# Mutating a nanobody against the RNA-binding domain of ribonuclease 3

The target was the double-stranded RNA-binding (DRBM) domain of ribonuclease 3 from Streptococcus agalactiae serotype V, and the binder was a nanobody (VHH).

Target sequence: DYKTSLQELLQSHGDVKIDYQVTNESGPAHAKEFEVTVSVNQENLSQGIGRSKKAAEQDAAKNALATLQ

Starting nanobody: EVQLVESGGGVVQPGRSLRLSCAASGFTFDDYVMHWVRQAPGKGLEWIGNIDDDGDTDYNPSLKSLVTISRDDSTNTLYLQMNSLRAEDTAIYYCARPDPFSEDPDPFGNLDYWGKGTLVTVSS

The site on the target comprised helical Lys53, Lys54 and Ala55, strand residues Glu25 and Phe34, and loop residues Ala29, His30, Ala31, Lys32, Arg51 and Ser52. The starting nanobody met this largely basic surface with aspartates in its CDR1 and CDR2 loops, while CDR3 reached target His30 and Arg51. Numbering was sequential along each chain, not by an antibody scheme.

Each round mutated the parent, the best design so far, and was compared with it. All structures and outcomes were computed predictions, and none came from an experiment.

## 1. p.Val33Phe + p.Asn50Asp

This pair was predicted to destabilize the complex and was dropped. In the parent, CDR1 Val33 rested against target Ser52, and CDR2 Asn50 hydrogen-bonded to the backbone of target Ala29. The variant could not be placed reliably. Phenylalanine may have been too bulky, or aspartate may have been a poor backbone partner because it lacks asparagine's hydrogen-bond donor.

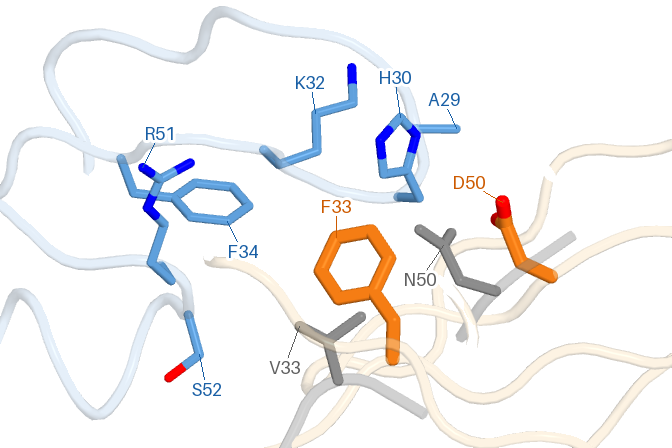
Close-up of p.Val33Phe + p.Asn50Asp, with old side chains in gray, new ones in orange, and target residues, including Ala29, His30 and Ser52, in blue. Throughout, dashed lines are the polar contacts of just the one model drawn; some don't hold up in repeat predictions, and the text doesn't count them.

## 2. p.Asp58Tyr + p.Pro107Leu

The variant was predicted to bind more tightly and became the parent. CDR2 Asp58 had touched target Ala29 and formed a salt bridge with Lys32. Its replacement lay against target Lys32 and hydrogen-bonded to Glu25, as suits an aromatic ring tipped with a hydroxyl. In CDR3, Leu107 kept proline's contact with target His30. The tyrosine's contacts plausibly outweighed a new like-charge approach between binder Asp56 and target Glu25, although neither mutation was tested alone.

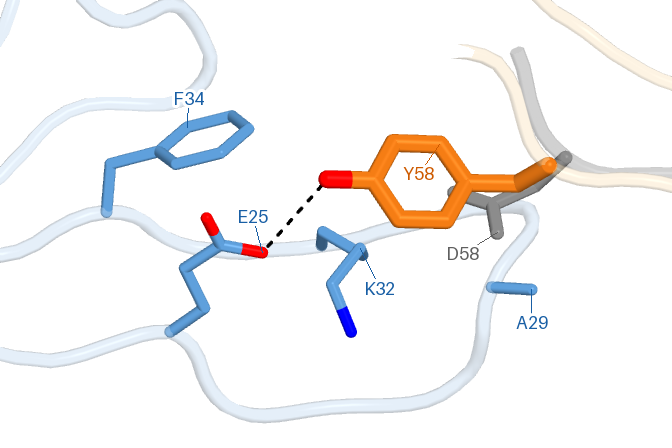
The p.Asp58Tyr mutation with target Glu25, Ala29, Lys32 and Phe34.

## 3. p.Asp53Gln + p.Asp54Tyr

The predicted effect was strongly negative, and the parent stayed. CDR2 Asp53 had nestled against target Ser52, Lys53 and Lys54, hydrogen-bonding to the lysines' backbone, while binder Asp54 formed a salt bridge with target Lys53. No dependable binding geometry emerged. A short carboxylate suits the exposed backbone amides at the start of a helix, so the pair probably sacrificed both fit and charge attraction.

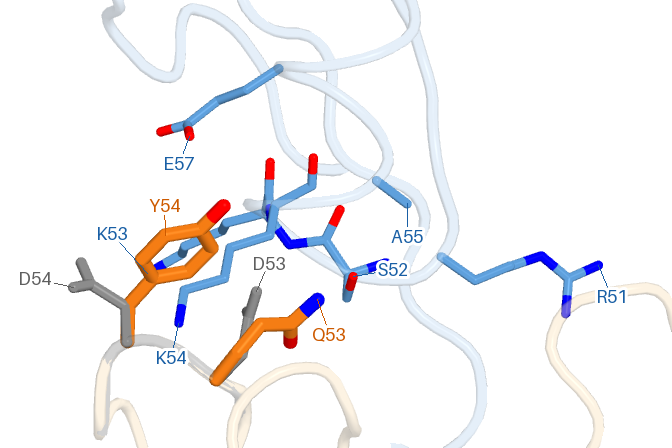
The p.Asp53Gln + p.Asp54Tyr variant laid onto the parent's pose, near target Ser52, Lys53 and Lys54.

## 4. p.Pro100Ala + p.Leu107Tyr

Binding was predicted to weaken, so neither mutation was kept. In CDR3, Pro100 had only grazed target Arg51, and Leu107 had leaned on target His30. The variant's placement was uncertain, leaving no contacts to explain the loss. Alanine might have loosened the loop, or tyrosine might have crowded the histidine.

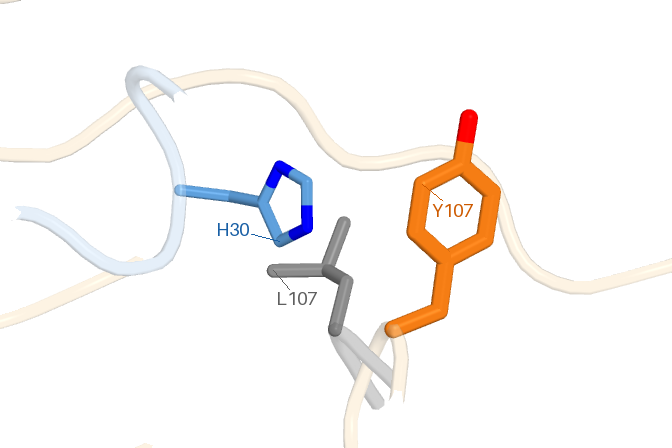
The p.Leu107Tyr mutation beside target His30.

## 5. p.Asp53Glu + p.Leu107Pro

These mutations were predicted to destabilize the complex severely and were discarded. No trustworthy pose remained. Proline at binder position 107 had already sat against target His30 in the starting design, which made Glu53 the likelier cause. Glutamate preserved the charge, but its extra methylene may have misaligned the hydrogen bonds to the backbone of target Lys53 and Lys54.

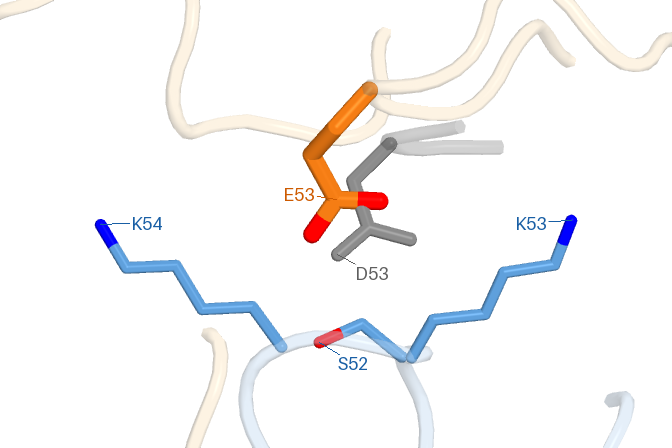
The p.Asp53Glu mutation with target Ser52, Lys53 and Lys54.

## 6. p.Glu103Tyr + p.Asn110Val

The predicted effect was neutral, and the parent was retained. In CDR3, Tyr103 packed against target Arg51, which the glutamate had only brushed, while Val110 lost asparagine's faint contact with target Ala31. The like-charge approach of binder Asp56 to target Glu25 also disappeared. These changes were apparently either minor or offsetting.

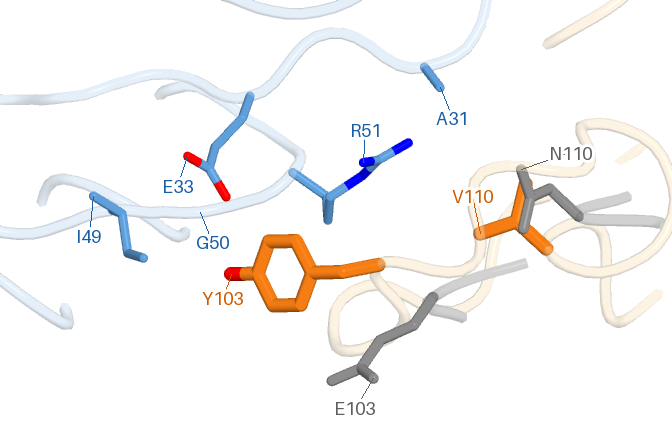
The p.Glu103Tyr + p.Asn110Val pair near target Ala31, Glu33 and Arg51.

## 7. p.Asp30Ser + p.Leu107Pro

This variant was predicted to bind about as tightly as the parent and was not adopted. CDR1 Ser30 kept a backbone hydrogen bond to target Lys54 but lost aspartate's salt bridge to it. Binder Pro107 took over leucine's contact with target His30. The salt bridge therefore seemed dispensable, perhaps because binder Asp31 also paired with that lysine.

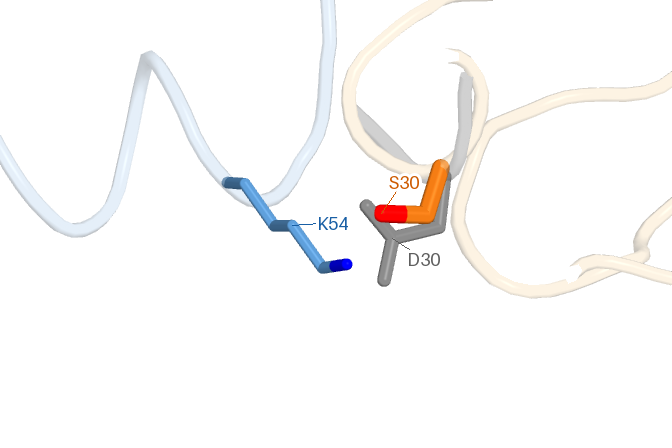
The p.Asp30Ser mutation beside target Lys54.

## 8. p.Asp53Thr + p.Tyr58Arg

The nanobody was predicted to bind much more weakly, and the parent stood. The mutations removed the carboxylate that held the backbone of target Lys53 and Lys54, along with the tyrosine that spanned target Glu25 and Lys32. The resulting pose was unreliable. Either loss could have mattered, and arginine may also have been repelled by target Lys32.

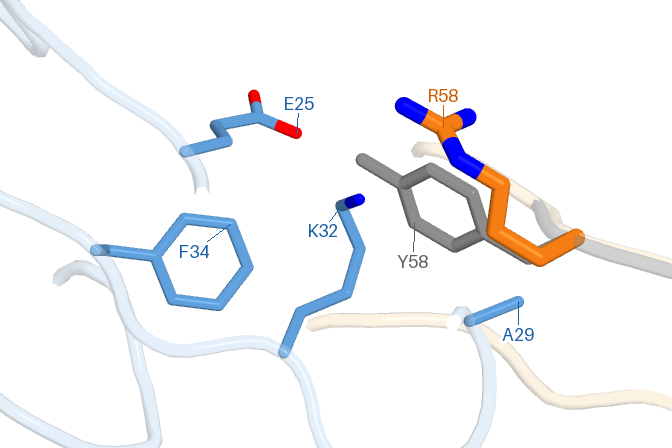
The p.Tyr58Arg mutation, with the variant laid onto the parent's pose, near target Glu25, Ala29, Lys32 and Phe34.

## 9. p.His35Ser + p.Asp52Trp

A large destabilization was predicted, and the pair was rejected. CDR1 His35 had contacted target His30, while CDR2 Asp52 lay against target Phe34 and formed a salt bridge with Lys53. The variant found no convincing position. Tryptophan probably fitted poorly and could not replace the charge, while serine may have left a gap.

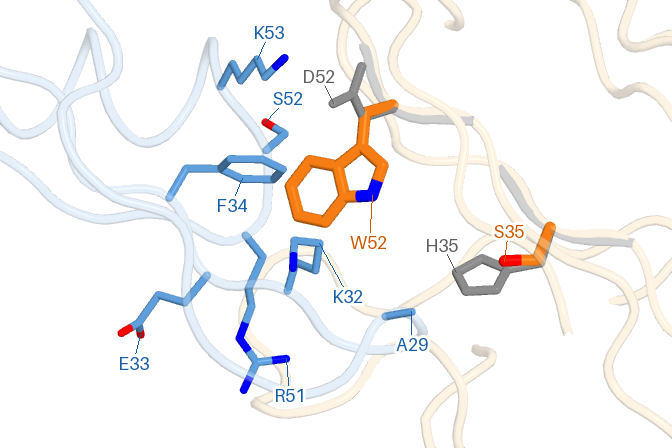
The p.His35Ser + p.Asp52Trp variant laid onto the parent's pose, near target Ala29, Phe34, Ser52 and Lys53.

## 10. p.Asp30Thr + p.Asp52Ser

The predicted effect was negative, leaving the parent in place. Binder Asp30 and Asp52 had formed salt bridges with target Lys54 and Lys53, respectively, and the new contacts could not be read with confidence. Since round 7 had tolerated losing the charge of binder Asp30, suspicion fell mainly on Ser52, though threonine could also have contributed.

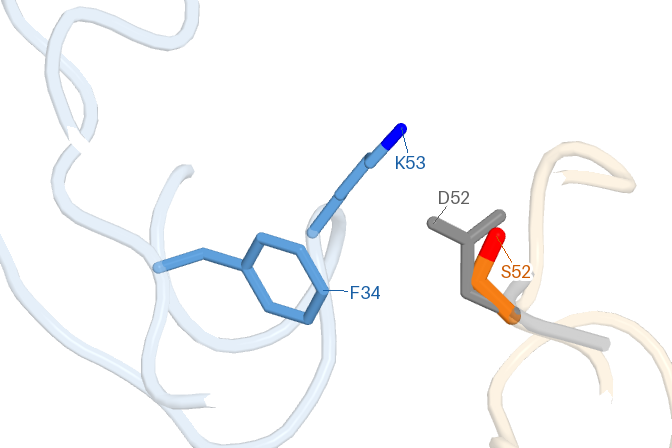
The p.Asp52Ser mutation with target Phe34 and Lys53.

## 11. p.Asp52Gly + p.Leu107Ile

This design was predicted to bind more weakly and was set aside. Its pose was too uncertain to show whether binder Ile107 still reached target His30. Glycine had no side chain to meet target Phe34 or Lys53. Large, small and absent side chains at binder position 52 had now all accompanied losses, suggesting a need for the aspartate itself.

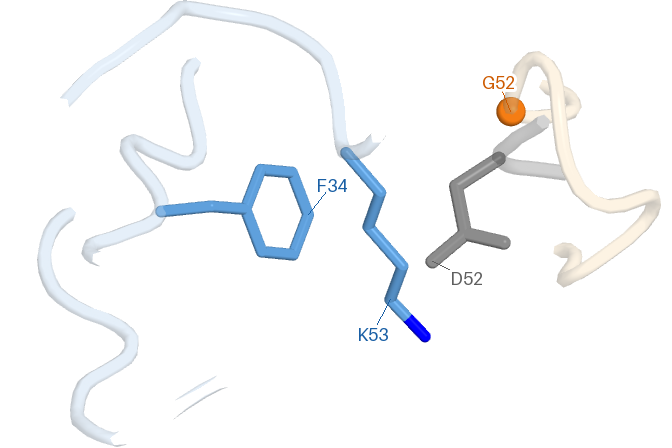
The p.Asp52Gly mutation beside target Phe34 and Lys53.

## 12. p.Asp31Lys + p.Asn50Gly + p.Asp56Arg

The trio was predicted to destabilize the complex greatly and was not carried forward. Binder Asp31 and Asp56 had paired with target Lys54 and Lys53, respectively, and binder Asn50 had bonded to the backbone of target Ala29. No credible arrangement replaced these contacts. Positive charges facing the lysines likely cost more than any relief near target Glu25, and losing the asparagine may have added to the damage.

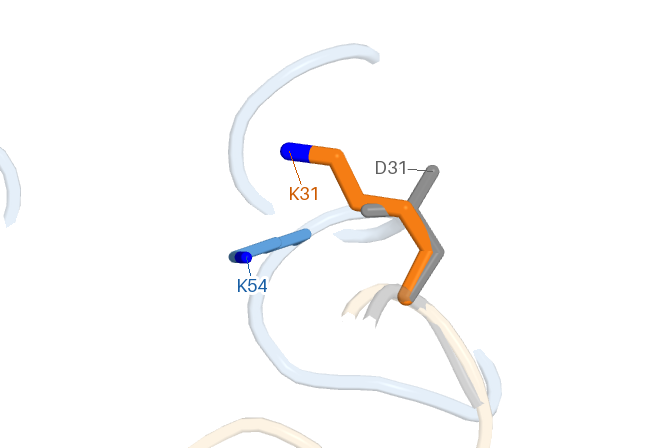
The p.Asp31Lys mutation, with the variant laid onto the parent's pose, beside target Lys54.

## 13. p.Pro105Glu + p.Leu107His

Predicted binding was essentially unchanged, so the parent remained. In CDR3, Glu105 gained a backbone hydrogen bond to target His30, which proline had scarcely reached. Binder His107, however, only skimmed that histidine where leucine had packed against it. The gain and loss may have cancelled.

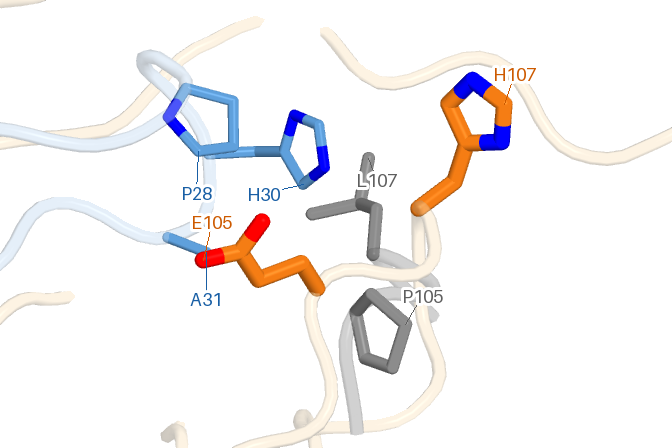
The p.Pro105Glu + p.Leu107His pair with target Pro28, His30 and Ala31.

## 14. p.Asn50Asp + p.Asp53Pro + p.Tyr58Gly

The predicted effect was sharply negative, and all three mutations were dropped. In the parent's CDR2, Asn50 had bonded to the target backbone at Ala29, the aspartate to the target backbone at Lys53 and Lys54, and the tyrosine to target Glu25. The variant had no well-defined pose, probably because so much of the loop's hydrogen bonding was disturbed at once.

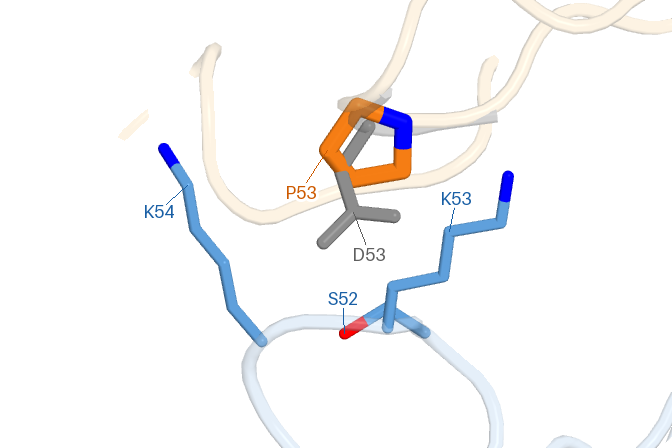
The p.Asp53Pro mutation, with the variant laid onto the parent's pose, near target Ser52, Lys53 and Lys54.

## 15. p.Pro98Leu + p.Leu107Pro

This pair was predicted to stabilize the complex, and the variant became the parent. CDR3 Pro98 had made no lasting target contact, whereas leucine packed against target Arg51, whose long side chain offers some nonpolar surface. Binder Pro107 maintained contact with target His30. The gain came although binder Asp30 and Asp31 lost their backbone hydrogen bonds to target Lys54 and Ser52. Leu98 seemed the likelier contributor, since restoring Pro107 had been part of a neutral pair in round 7.

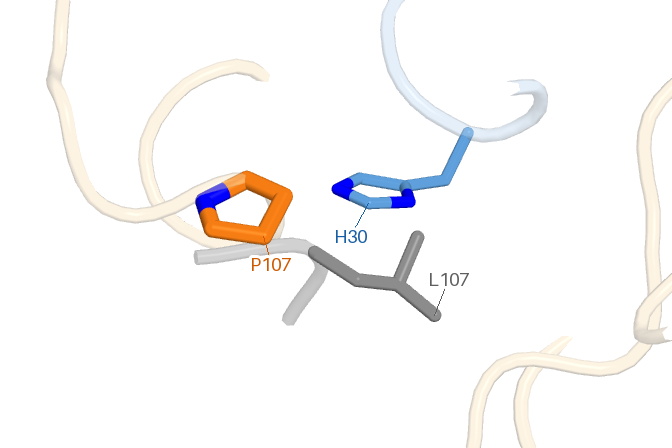
The p.Leu107Pro mutation beside target His30.

## 16. p.Asp104Ser + p.Pro105Arg + p.Asn110Gly

The variant was predicted to bind much more tightly, and all three CDR3 mutations were kept. Binder Asp104 and Pro105 had lacked steady target contacts. Now Ser104 made a backbone hydrogen bond to target Arg51, and Arg105 made one to target His30. Binder Gly110 gave up asparagine's marginal contact with target Arg51. Because the new bonds used the binder's backbone, a better loop shape was a plausible explanation, but no single mutation could be credited.

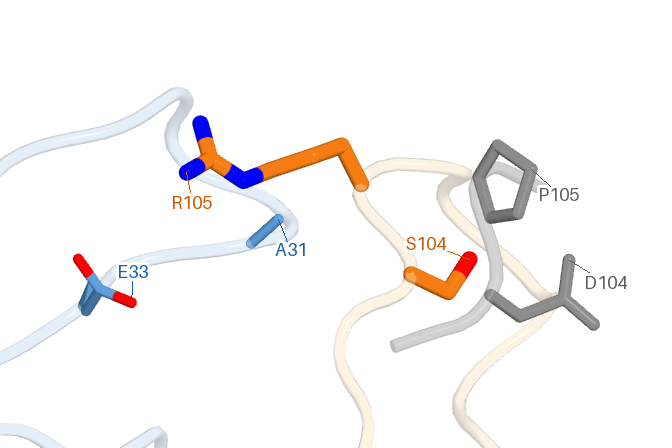
The p.Asp104Ser + p.Pro105Arg mutations, with the old binder laid onto the new pose, near target Ala31 and Glu33.

## The resulting design and the target's preferences

The best design came from round 16 and differed from the start by p.Asp58Tyr + p.Pro98Leu + p.Asp104Ser + p.Pro105Arg + p.Asn110Gly. It was predicted to bind far more tightly than the starting nanobody, with moderate confidence in the modelled interface.

Final nanobody: EVQLVESGGGVVQPGRSLRLSCAASGFTFDDYVMHWVRQAPGKGLEWIGNIDDDGDTYYNPSLKSLVTISRDDSTNTLYLQMNSLRAEDTAIYYCARLDPFSESRDPFGGLDYWGKGTLVTVSS

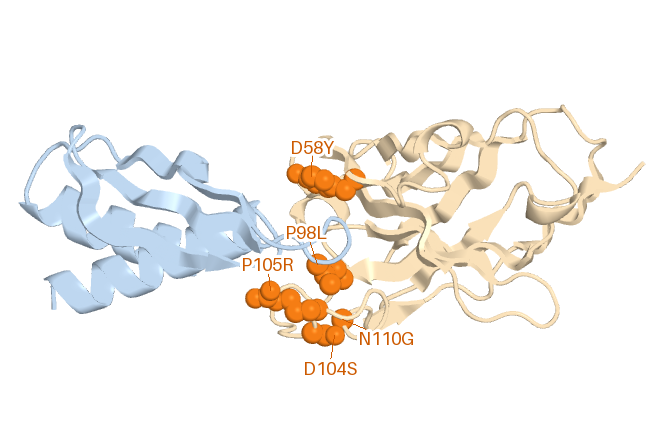
The whole final complex, with the target in pale blue, the binder in pale orange, and side chains that differ from the start as orange spheres.

The predictions favored an acidic binder patch facing target Lys53 and Lys54, built from the nanobody's Asp31, Asp52, Asp53, Asp54 and Asp56. The case for aspartate was strongest at binder positions 52 and 53, and even glutamate at 53 accompanied a large loss. Beside this patch, the favored design kept a compact Val33 against target Ser52, framework Trp47 against target Ala29 and His30, and the Asn50 amide on the target backbone. An aromatic hydrogen-bond donor, Tyr58, spanned target Glu25 and Lys32.

In CDR3, the predictions favored a nonpolar Leu98 against target Arg51, proline or leucine at 107 against target His30, and a loop that offered the backbone of positions 102, 104 and 105 to those same target residues. Mutations always came in groups, so these preferences remained inferences. The predictions argued against reversing charges opposite the target's lysines, adding bulky rings at binder positions 33 or 52, and replacing binder Asp52 or Asp53.